# Minibinder variants against Immunity protein 50

A helical histidine stood out in the binding site of Immunity protein 50 from Erwiniaceae, on a surface otherwise rich in lysines. All structures and binding effects described here were computed, not measured.

Target sequence, possibly one domain of the protein: MWFDNALHKEKVVHMLGGELCVDCAEFQGFYFNEISSLKVYLIVRGIPKIHPKKWDEKRSNAIALTLGFVGIKKFKSEGNRINFICSPKIDSTVGNAVIRIENENFNFFCEAEFLDIEGITPYNDERWD

Starting minibinder, 63 residues: QVWVDQDEDGDLIAYFNLPDGEWTSAEVDPRFVSPRDVGRWYNATIEPDDRPGDYIIRDLRPA

Backbone model:
């Protein structure tokens, strides 16, 4: 799983039953913070089969996902595009975490020491109802 | 055992499996646990509520 060695992976394991797919996510952008860390913002359409009842009560159909890549080793970004659908390739292992997003007009890569799952927020996105 | 965490709204939630293996959750009264002590396993006293599929956390103890 892309989150296997992420900090706070326990939210995916225990809140969502161990599954959170990031294929065809919407890239919302990225932000560097002051400690050589990168935040990546994604929107996932849909919610996992296993999820808290509260998500149904809110009529949630999407997830705002915030990922932190901490201790940046390499970074490259070509293009200046946000709000597009991608399938980010994410891998997390002991001491290394990577994200790569490639499409025709955007090439994005980060390698860092570790991945942090900083936020998993369900909401109702009117675009998909 | 139950996993206790704080959700996106700040509510305290316990996640657990029923004896039949079904996964479920219940709200935790903030008097039982501080938000600073979430992200941990606890032992809990769990009772069914009046409606099917609803549960009440009566007590929460360190695991």
């Amino acid at each position: 799983m892309w989150f296997d060695n992420a900090l706070h992976k326990e939210k995916v394991v225990h809140m969502l039953g161990g599954e959170l797919c990031v294929d065809c996510a919407e890239f919302q952008g990225f932000y560097f913070n002051e400690i050589s860390s990168l935040k990546v913002y994604l929107i996932v359409r849909g919610i996992p089969k296993i999820h808290p009842k509260k998500w149904d009560e809110k009529r949630s159909n999407a997830i705002a996902l915030t990922l932190g890549f901490v201790g940046i080793k390499k970074f490259k970004s070509e293009g200046n595009r946000i709000n597009f659908i991608c399938s980010p390739k994410i891998d997390s292992t002991v001491g290394n975490a990577v994200i790569r997003i490639e499409n025709e007009n955007f090439n994005f890569f980060c390698e860092a020491e570790f991945l942090d799952i900083e936020g998993i927020t369900p909401y109702n996105d009117e675009r998909w109802d | 055992q139950v996993w206790v965490d704080q959700d996106e709204d700040g509510d305290l939630i316990a996640y657990f499996n029923l004896p039949d293996g079904e996964w479920t959750s219940a709200e935790v009264d903030p008097r039982f646990v501080s938000p600073r002590d979430v992200g941990r396993w606890y032992n809990a006293t769990i009772e069914p509520d009046d409606r099917p599929g609803d549960y009440i956390i009566r007590d929460l103890r360190p695991a």

Initially, binder Trp3, Trp23 and Trp41 met that histidine, target His14, while acidic binder residues paired with target Lys11, Lys53, Lys54 and Lys58. Every mutation was made in the binder, and each variant was built on and compared with the best design so far.

## 1. Positions 11 and 15

Once proline stood in place of Asp11 and leucine in place of Tyr15, predicted affinity was far lower. No reliable complex emerged. The aspartate had paired with target Lys54, and the tyrosine had rested against target Met15. Proline may also have distorted the second strand.

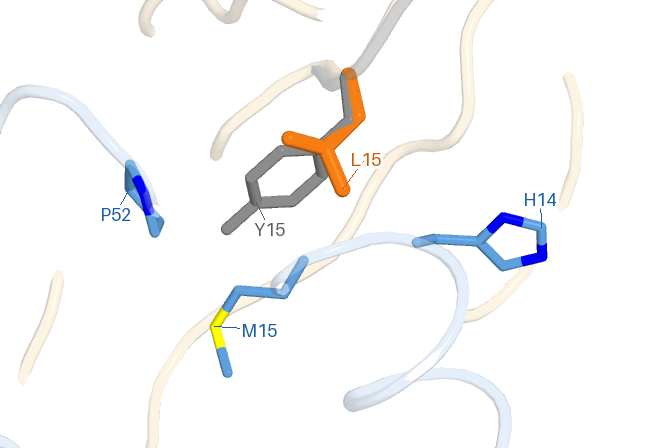
Leucine (orange) in place of Tyr15 (gray), overlaid on the earlier pose, with target His14, Met15 and Pro52 (blue). Here and below, any dashes link polar atoms that lie close in one sampled model; only those that persist from model to model count as bonds in the text.

## 2. Position 41

The variant with tyrosine in place of Trp41 brought no clear predicted gain or loss. Tyrosine still lay against target His14 and added a hydrogen bond to it, while binder Gln6 lost its backbone bond to target Lys11. The starting design stayed.

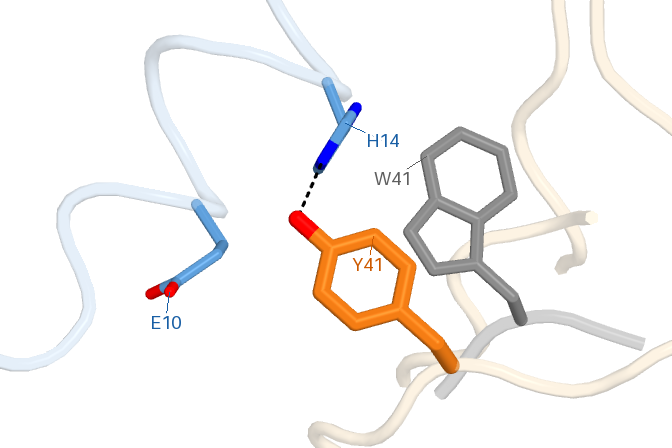
Tyrosine in place of Trp41, with target Glu10 and His14.

## 3. Positions 7 and 41

Summary for glutamate in place of Asp7 and glutamine in place of Trp41: a large predicted setback. The binder could not be placed with confidence. Glutamate lengthened the side chain that had paired with target Lys54, and glutamine removed a ring from target His14; either could have been responsible.

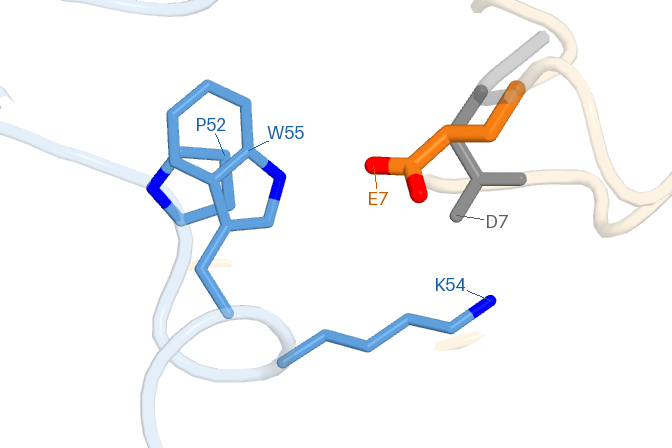
Glutamate in place of Asp7, with target Pro52, Lys54 and Trp55.

## 4. Positions 6 and 11

With methionine in place of Gln6 and isoleucine in place of Asp11, computed affinity fell sharply. The docking was uncertain. Binder Gln6 had bonded to target Lys11 through its backbone, which methionine could also do, so losing the charge facing target Lys54 seemed the likelier cause.

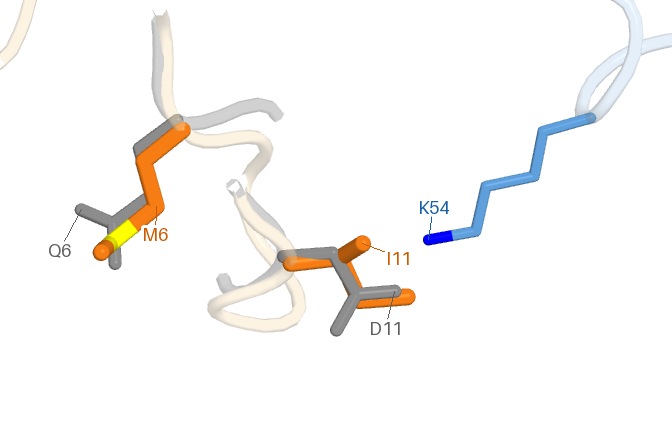
Methionine in place of Gln6 and isoleucine in place of Asp11, overlaid on the earlier pose, with target Lys54.

## 5. Positions 25 and 41

The variant with asparagine in place of Ser25 and tyrosine in place of Trp41 was a keeper, predicted to bind better. Serine had made no lasting contact, whereas asparagine lay against target Pro52 and formed hydrogen bonds with target Lys53. Binder Thr24 also bonded to that lysine, and binder Trp3 reached target Lys11, which lost its bond to binder Gln6. Since the tyrosine alone had been neutral, asparagine probably supplied the gain. Both were carried forward.

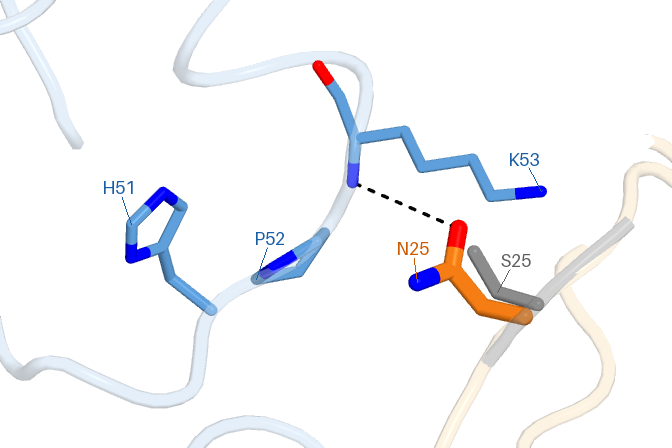
Asparagine in place of Ser25, with target His51, Pro52 and Lys53.

## 6. Positions 3 and 53

Summary for tyrosine in place of both Trp3 and Gly53: a severe computed setback. No dependable arrangement was found. The tryptophan had covered target Glu10, Lys11 and His14. The glycine's backbone had bonded to target Lys53, perhaps in a loop shape unsuited to tyrosine.

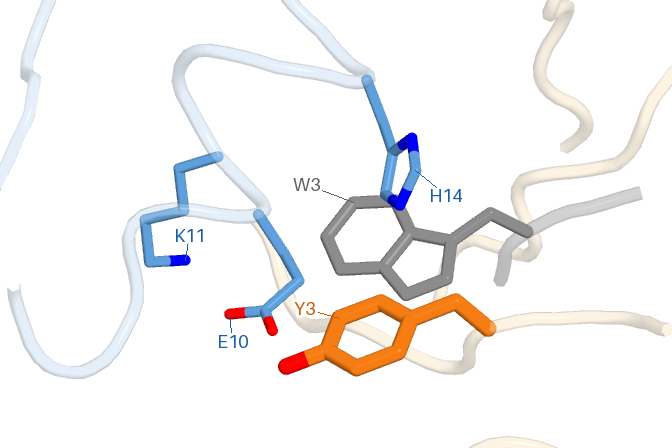
Tyrosine in place of Trp3, with target Glu10, Lys11 and His14.

## 7. Position 55

Once glutamine was in place of Tyr55, predicted affinity was higher, and the mutation was kept. Both residues only grazed target Lys53, so the contacts did not explain the gain.

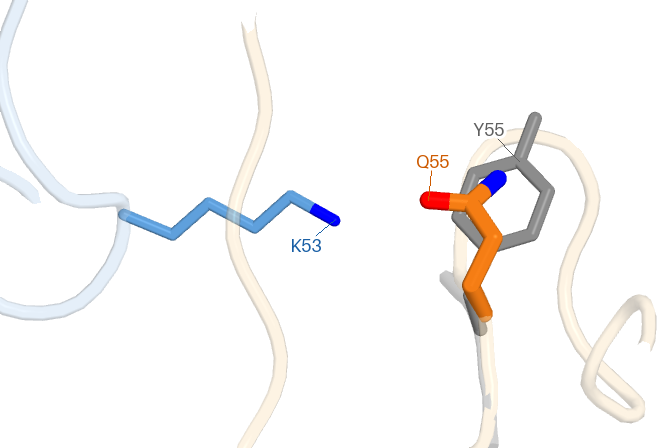
Glutamine in place of Tyr55, with target Lys53.

## 8. Position 3

The variant with tyrosine in place of Trp3 was dropped, predicted to bind far worse. Tyrosine still touched target Glu10 and His14 but no longer Lys11. Tryptophan's broader double ring was apparently needed to span this face of the helix.

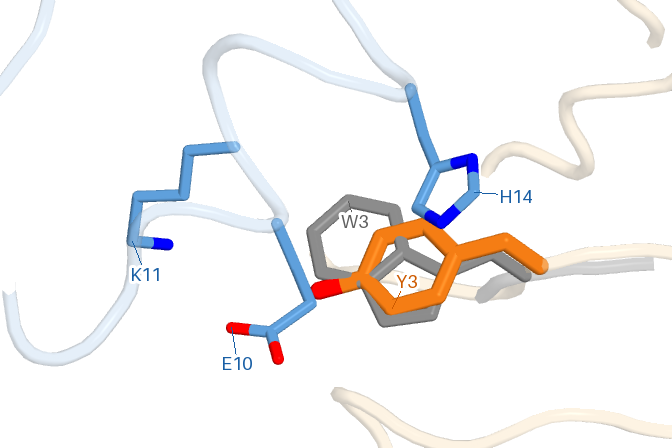
Tyrosine in place of Trp3, with target Glu10, Lys11 and His14.

## 9. Position 9

Summary for glutamine in place of Asp9: a predicted setback. Salt bridges to target Lys54 and Lys58 became hydrogen bonds, with some packing against the latter. The partners were unchanged, suggesting that the negative charge itself mattered.

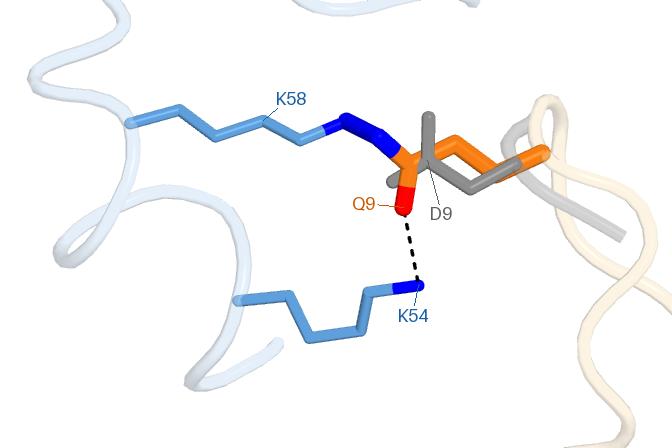
Glutamine in place of Asp9, with target Lys54 and Lys58.

## 10. Positions 5 and 41

With lysine in place of Asp5 and threonine in place of Tyr41, expected affinity was much lower. The complex could not be modelled reliably. Lysine put a positive charge where aspartate had paired with target Lys11, and threonine removed a ring from target His14. Both plausibly hurt.

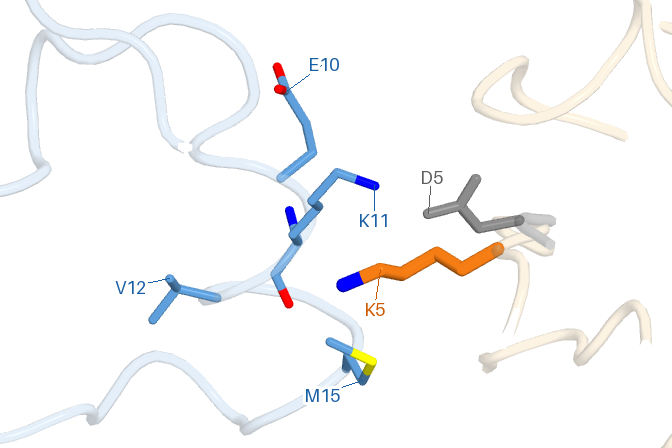
Lysine in place of Asp5, overlaid on the earlier pose, with target Glu10, Lys11, Val12 and Met15.

## 11. Positions 23 and 38

The variant with phenylalanine in place of Trp23 and threonine in place of Val38 was kept, with better predicted binding. Phenylalanine gave up a hydrogen bond to the backbone of target His14, stayed against target Ile50 and reached target Gly17. The smaller ring may have fitted better, but binder position 38, with no consistent contact before or after, could have helped indirectly.

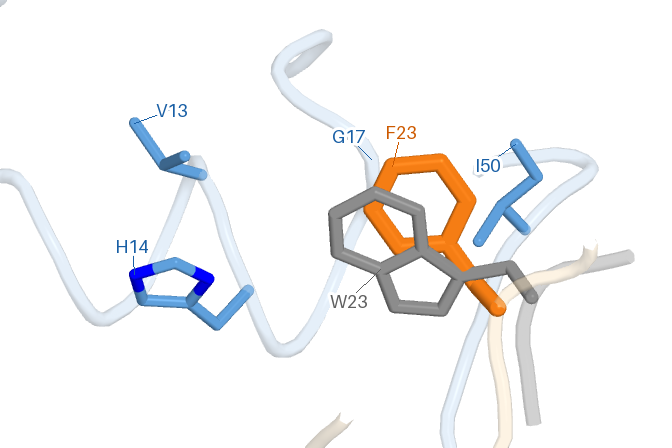
Phenylalanine in place of Trp23, with target Val13, His14, Gly17 and Ile50.

## 12. Positions 5 and 23

Summary for leucine in place of Asp5 and proline in place of Phe23: a modelled setback. Leucine touched target Lys11 but could not form the salt bridge. Proline, generally a poor strand residue, kept contact with target Ile50 but lost Gly17. The two costs could not be separated.

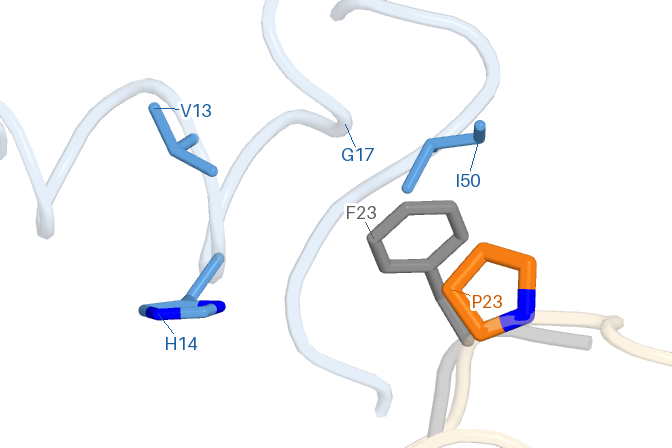
Proline in place of Phe23, with target Val13, His14, Gly17 and Ile50.

## 13. Positions 8 and 23

Once alanine was in place of Glu8 and serine in place of Phe23, computed affinity was lower. Alanine still touched target Thr121 but lost Pro122 and the salt bridge to target Lys58. Serine, small and polar, left target Gly17 and Ile50 without their ring. Either loss could have explained the decline.

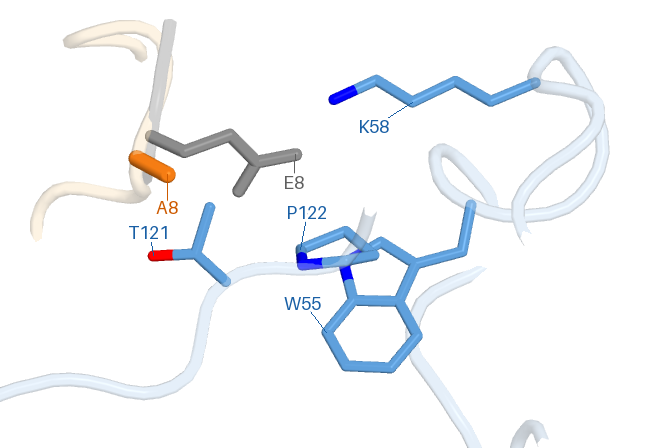
Alanine in place of Glu8, with target Trp55, Lys58, Thr121 and Pro122.

## 14. Positions 7 and 9

The variant with glycine in place of Asp7 and proline in place of Asp9 was discarded, expected to bind much worse. No convincing binding mode remained. The mutations removed charges that had paired with target Lys54 and Lys58, and may have reshaped the acidic loop.

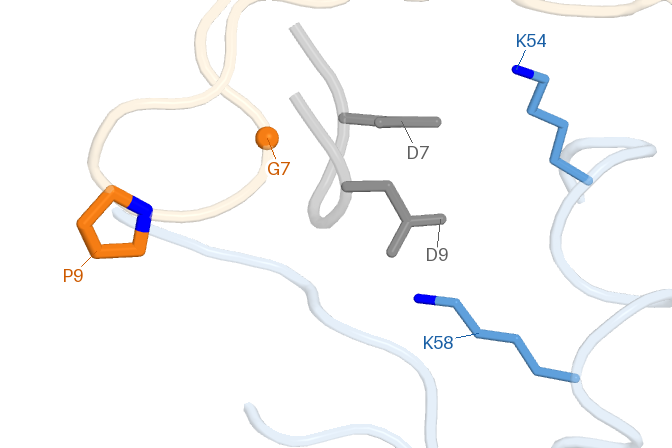
Glycine in place of Asp7 and proline in place of Asp9, with target Lys54 and Lys58.

## 15. Positions 24 and 25

Summary for lysine in place of Thr24 and tyrosine in place of Asn25: a major predicted setback. Threonine's hydrogen bond to target Lys53 disappeared, and binder Tyr15 left target Pro52. The new tyrosine bonded to the backbone of target Lys53 and Lys54, evidently without compensating. Those lysines may also have repelled the added positive charge.

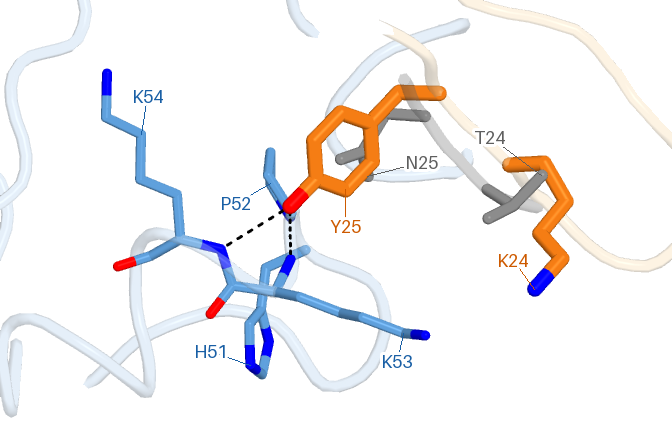
Lysine in place of Thr24 and tyrosine in place of Asn25, with target His51 through Lys54.

## 16. Position 3

With glutamine in place of Trp3, predicted affinity was far lower. The binder's placement became uncertain. As with tyrosine, the likely problem was too little flat surface to cover target Glu10, Lys11 and His14.

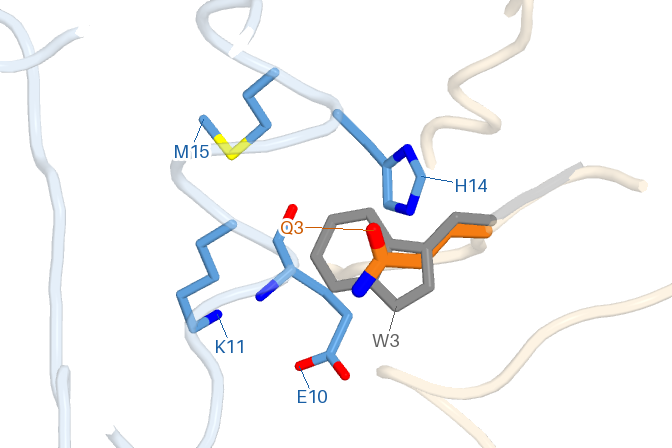
Glutamine in place of Trp3, overlaid on the earlier pose, with target Glu10, Lys11, His14 and Met15.

## 17. Positions 23 and 25

The variant with tyrosine in place of Phe23 and aspartate in place of Asn25 was dropped, with weaker computed binding. Tyrosine bonded to the backbone of target His14 but lost target Gly17, while aspartate stayed against target Pro52 and Lys53. Binder Tyr41 lost its hydrogen bond to target His14, and binder Tyr15 its contact with target Pro52. These losses may have outweighed new contacts from binder Gln6 and Asp9.

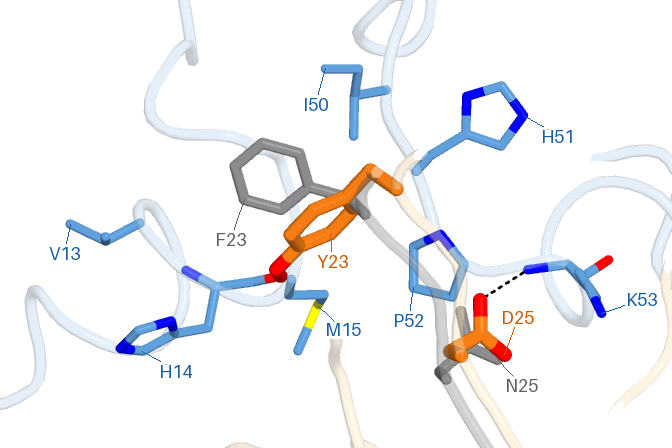
Tyrosine in place of Phe23 and aspartate in place of Asn25, with target His14, Ile50, Pro52 and Lys53.

## 18. Position 15

Summary for histidine in place of Tyr15: a roughly neutral change in predicted binding, not carried forward. Histidine stayed against target His14 and Met15 but lost Pro52, suggesting that a smaller ring sufficed.

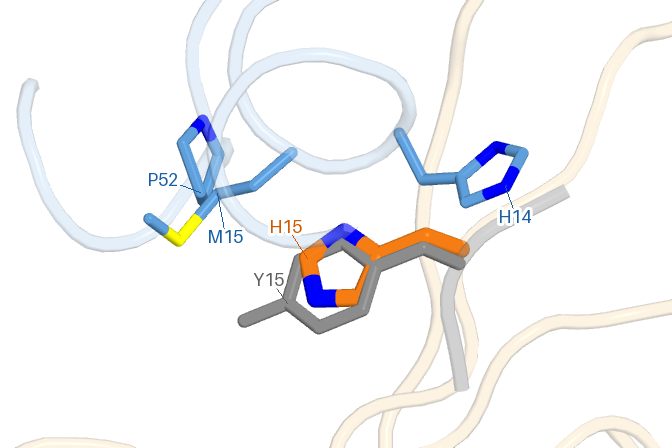
Histidine in place of Tyr15, with target His14, Met15 and Pro52.

## The final design and what the target favored

The best design was variant 11: QVWVDQDEDGDLIAYFNLPDGEFTNAEVDPRFVSPRDTGRYYNATIEPDDRPGDQIIRDLRPA

It carried Phe23, Asn25, Thr38, Tyr41 and Gln55, had a confidently modelled interface, and was predicted to bind far better than the start.

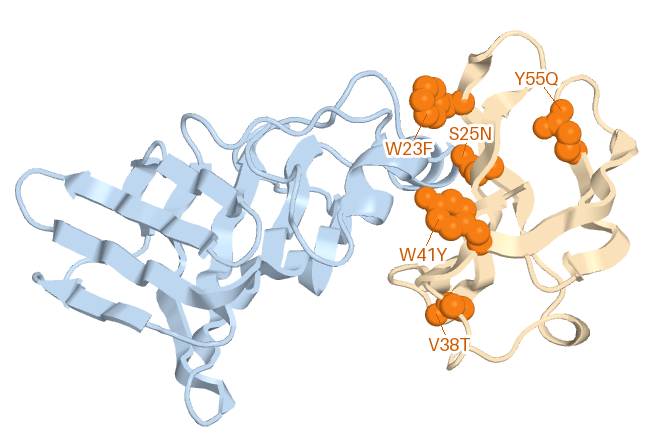
The final complex, with the target pale blue, the binder pale orange and side chains differing from the start as orange spheres.

The predictions favored aromatic rings around target His14. Binder Trp3 was the clearest requirement, while position 41 accepted tryptophan or tyrosine, and position 15 tyrosine or histidine. Binder Phe23 against target Gly17 and Ile50, and binder Thr24 and Asn25 along target Pro52 and Lys53, were also favored, though the evidence came from paired mutations. Binder Gln55 helped for no visible reason.

They also favored acids facing the target's lysines: binder Asp5 for Lys11, and binder Asp7, Glu8, Asp9 and Asp11 for Lys54 and Lys58, of which only Asp9 was tested alone. They argued against shrinking binder Trp3 or neutralizing these acids and, less directly, against adding lysine or proline to the interface or removing the rings at binder positions 23 and 41.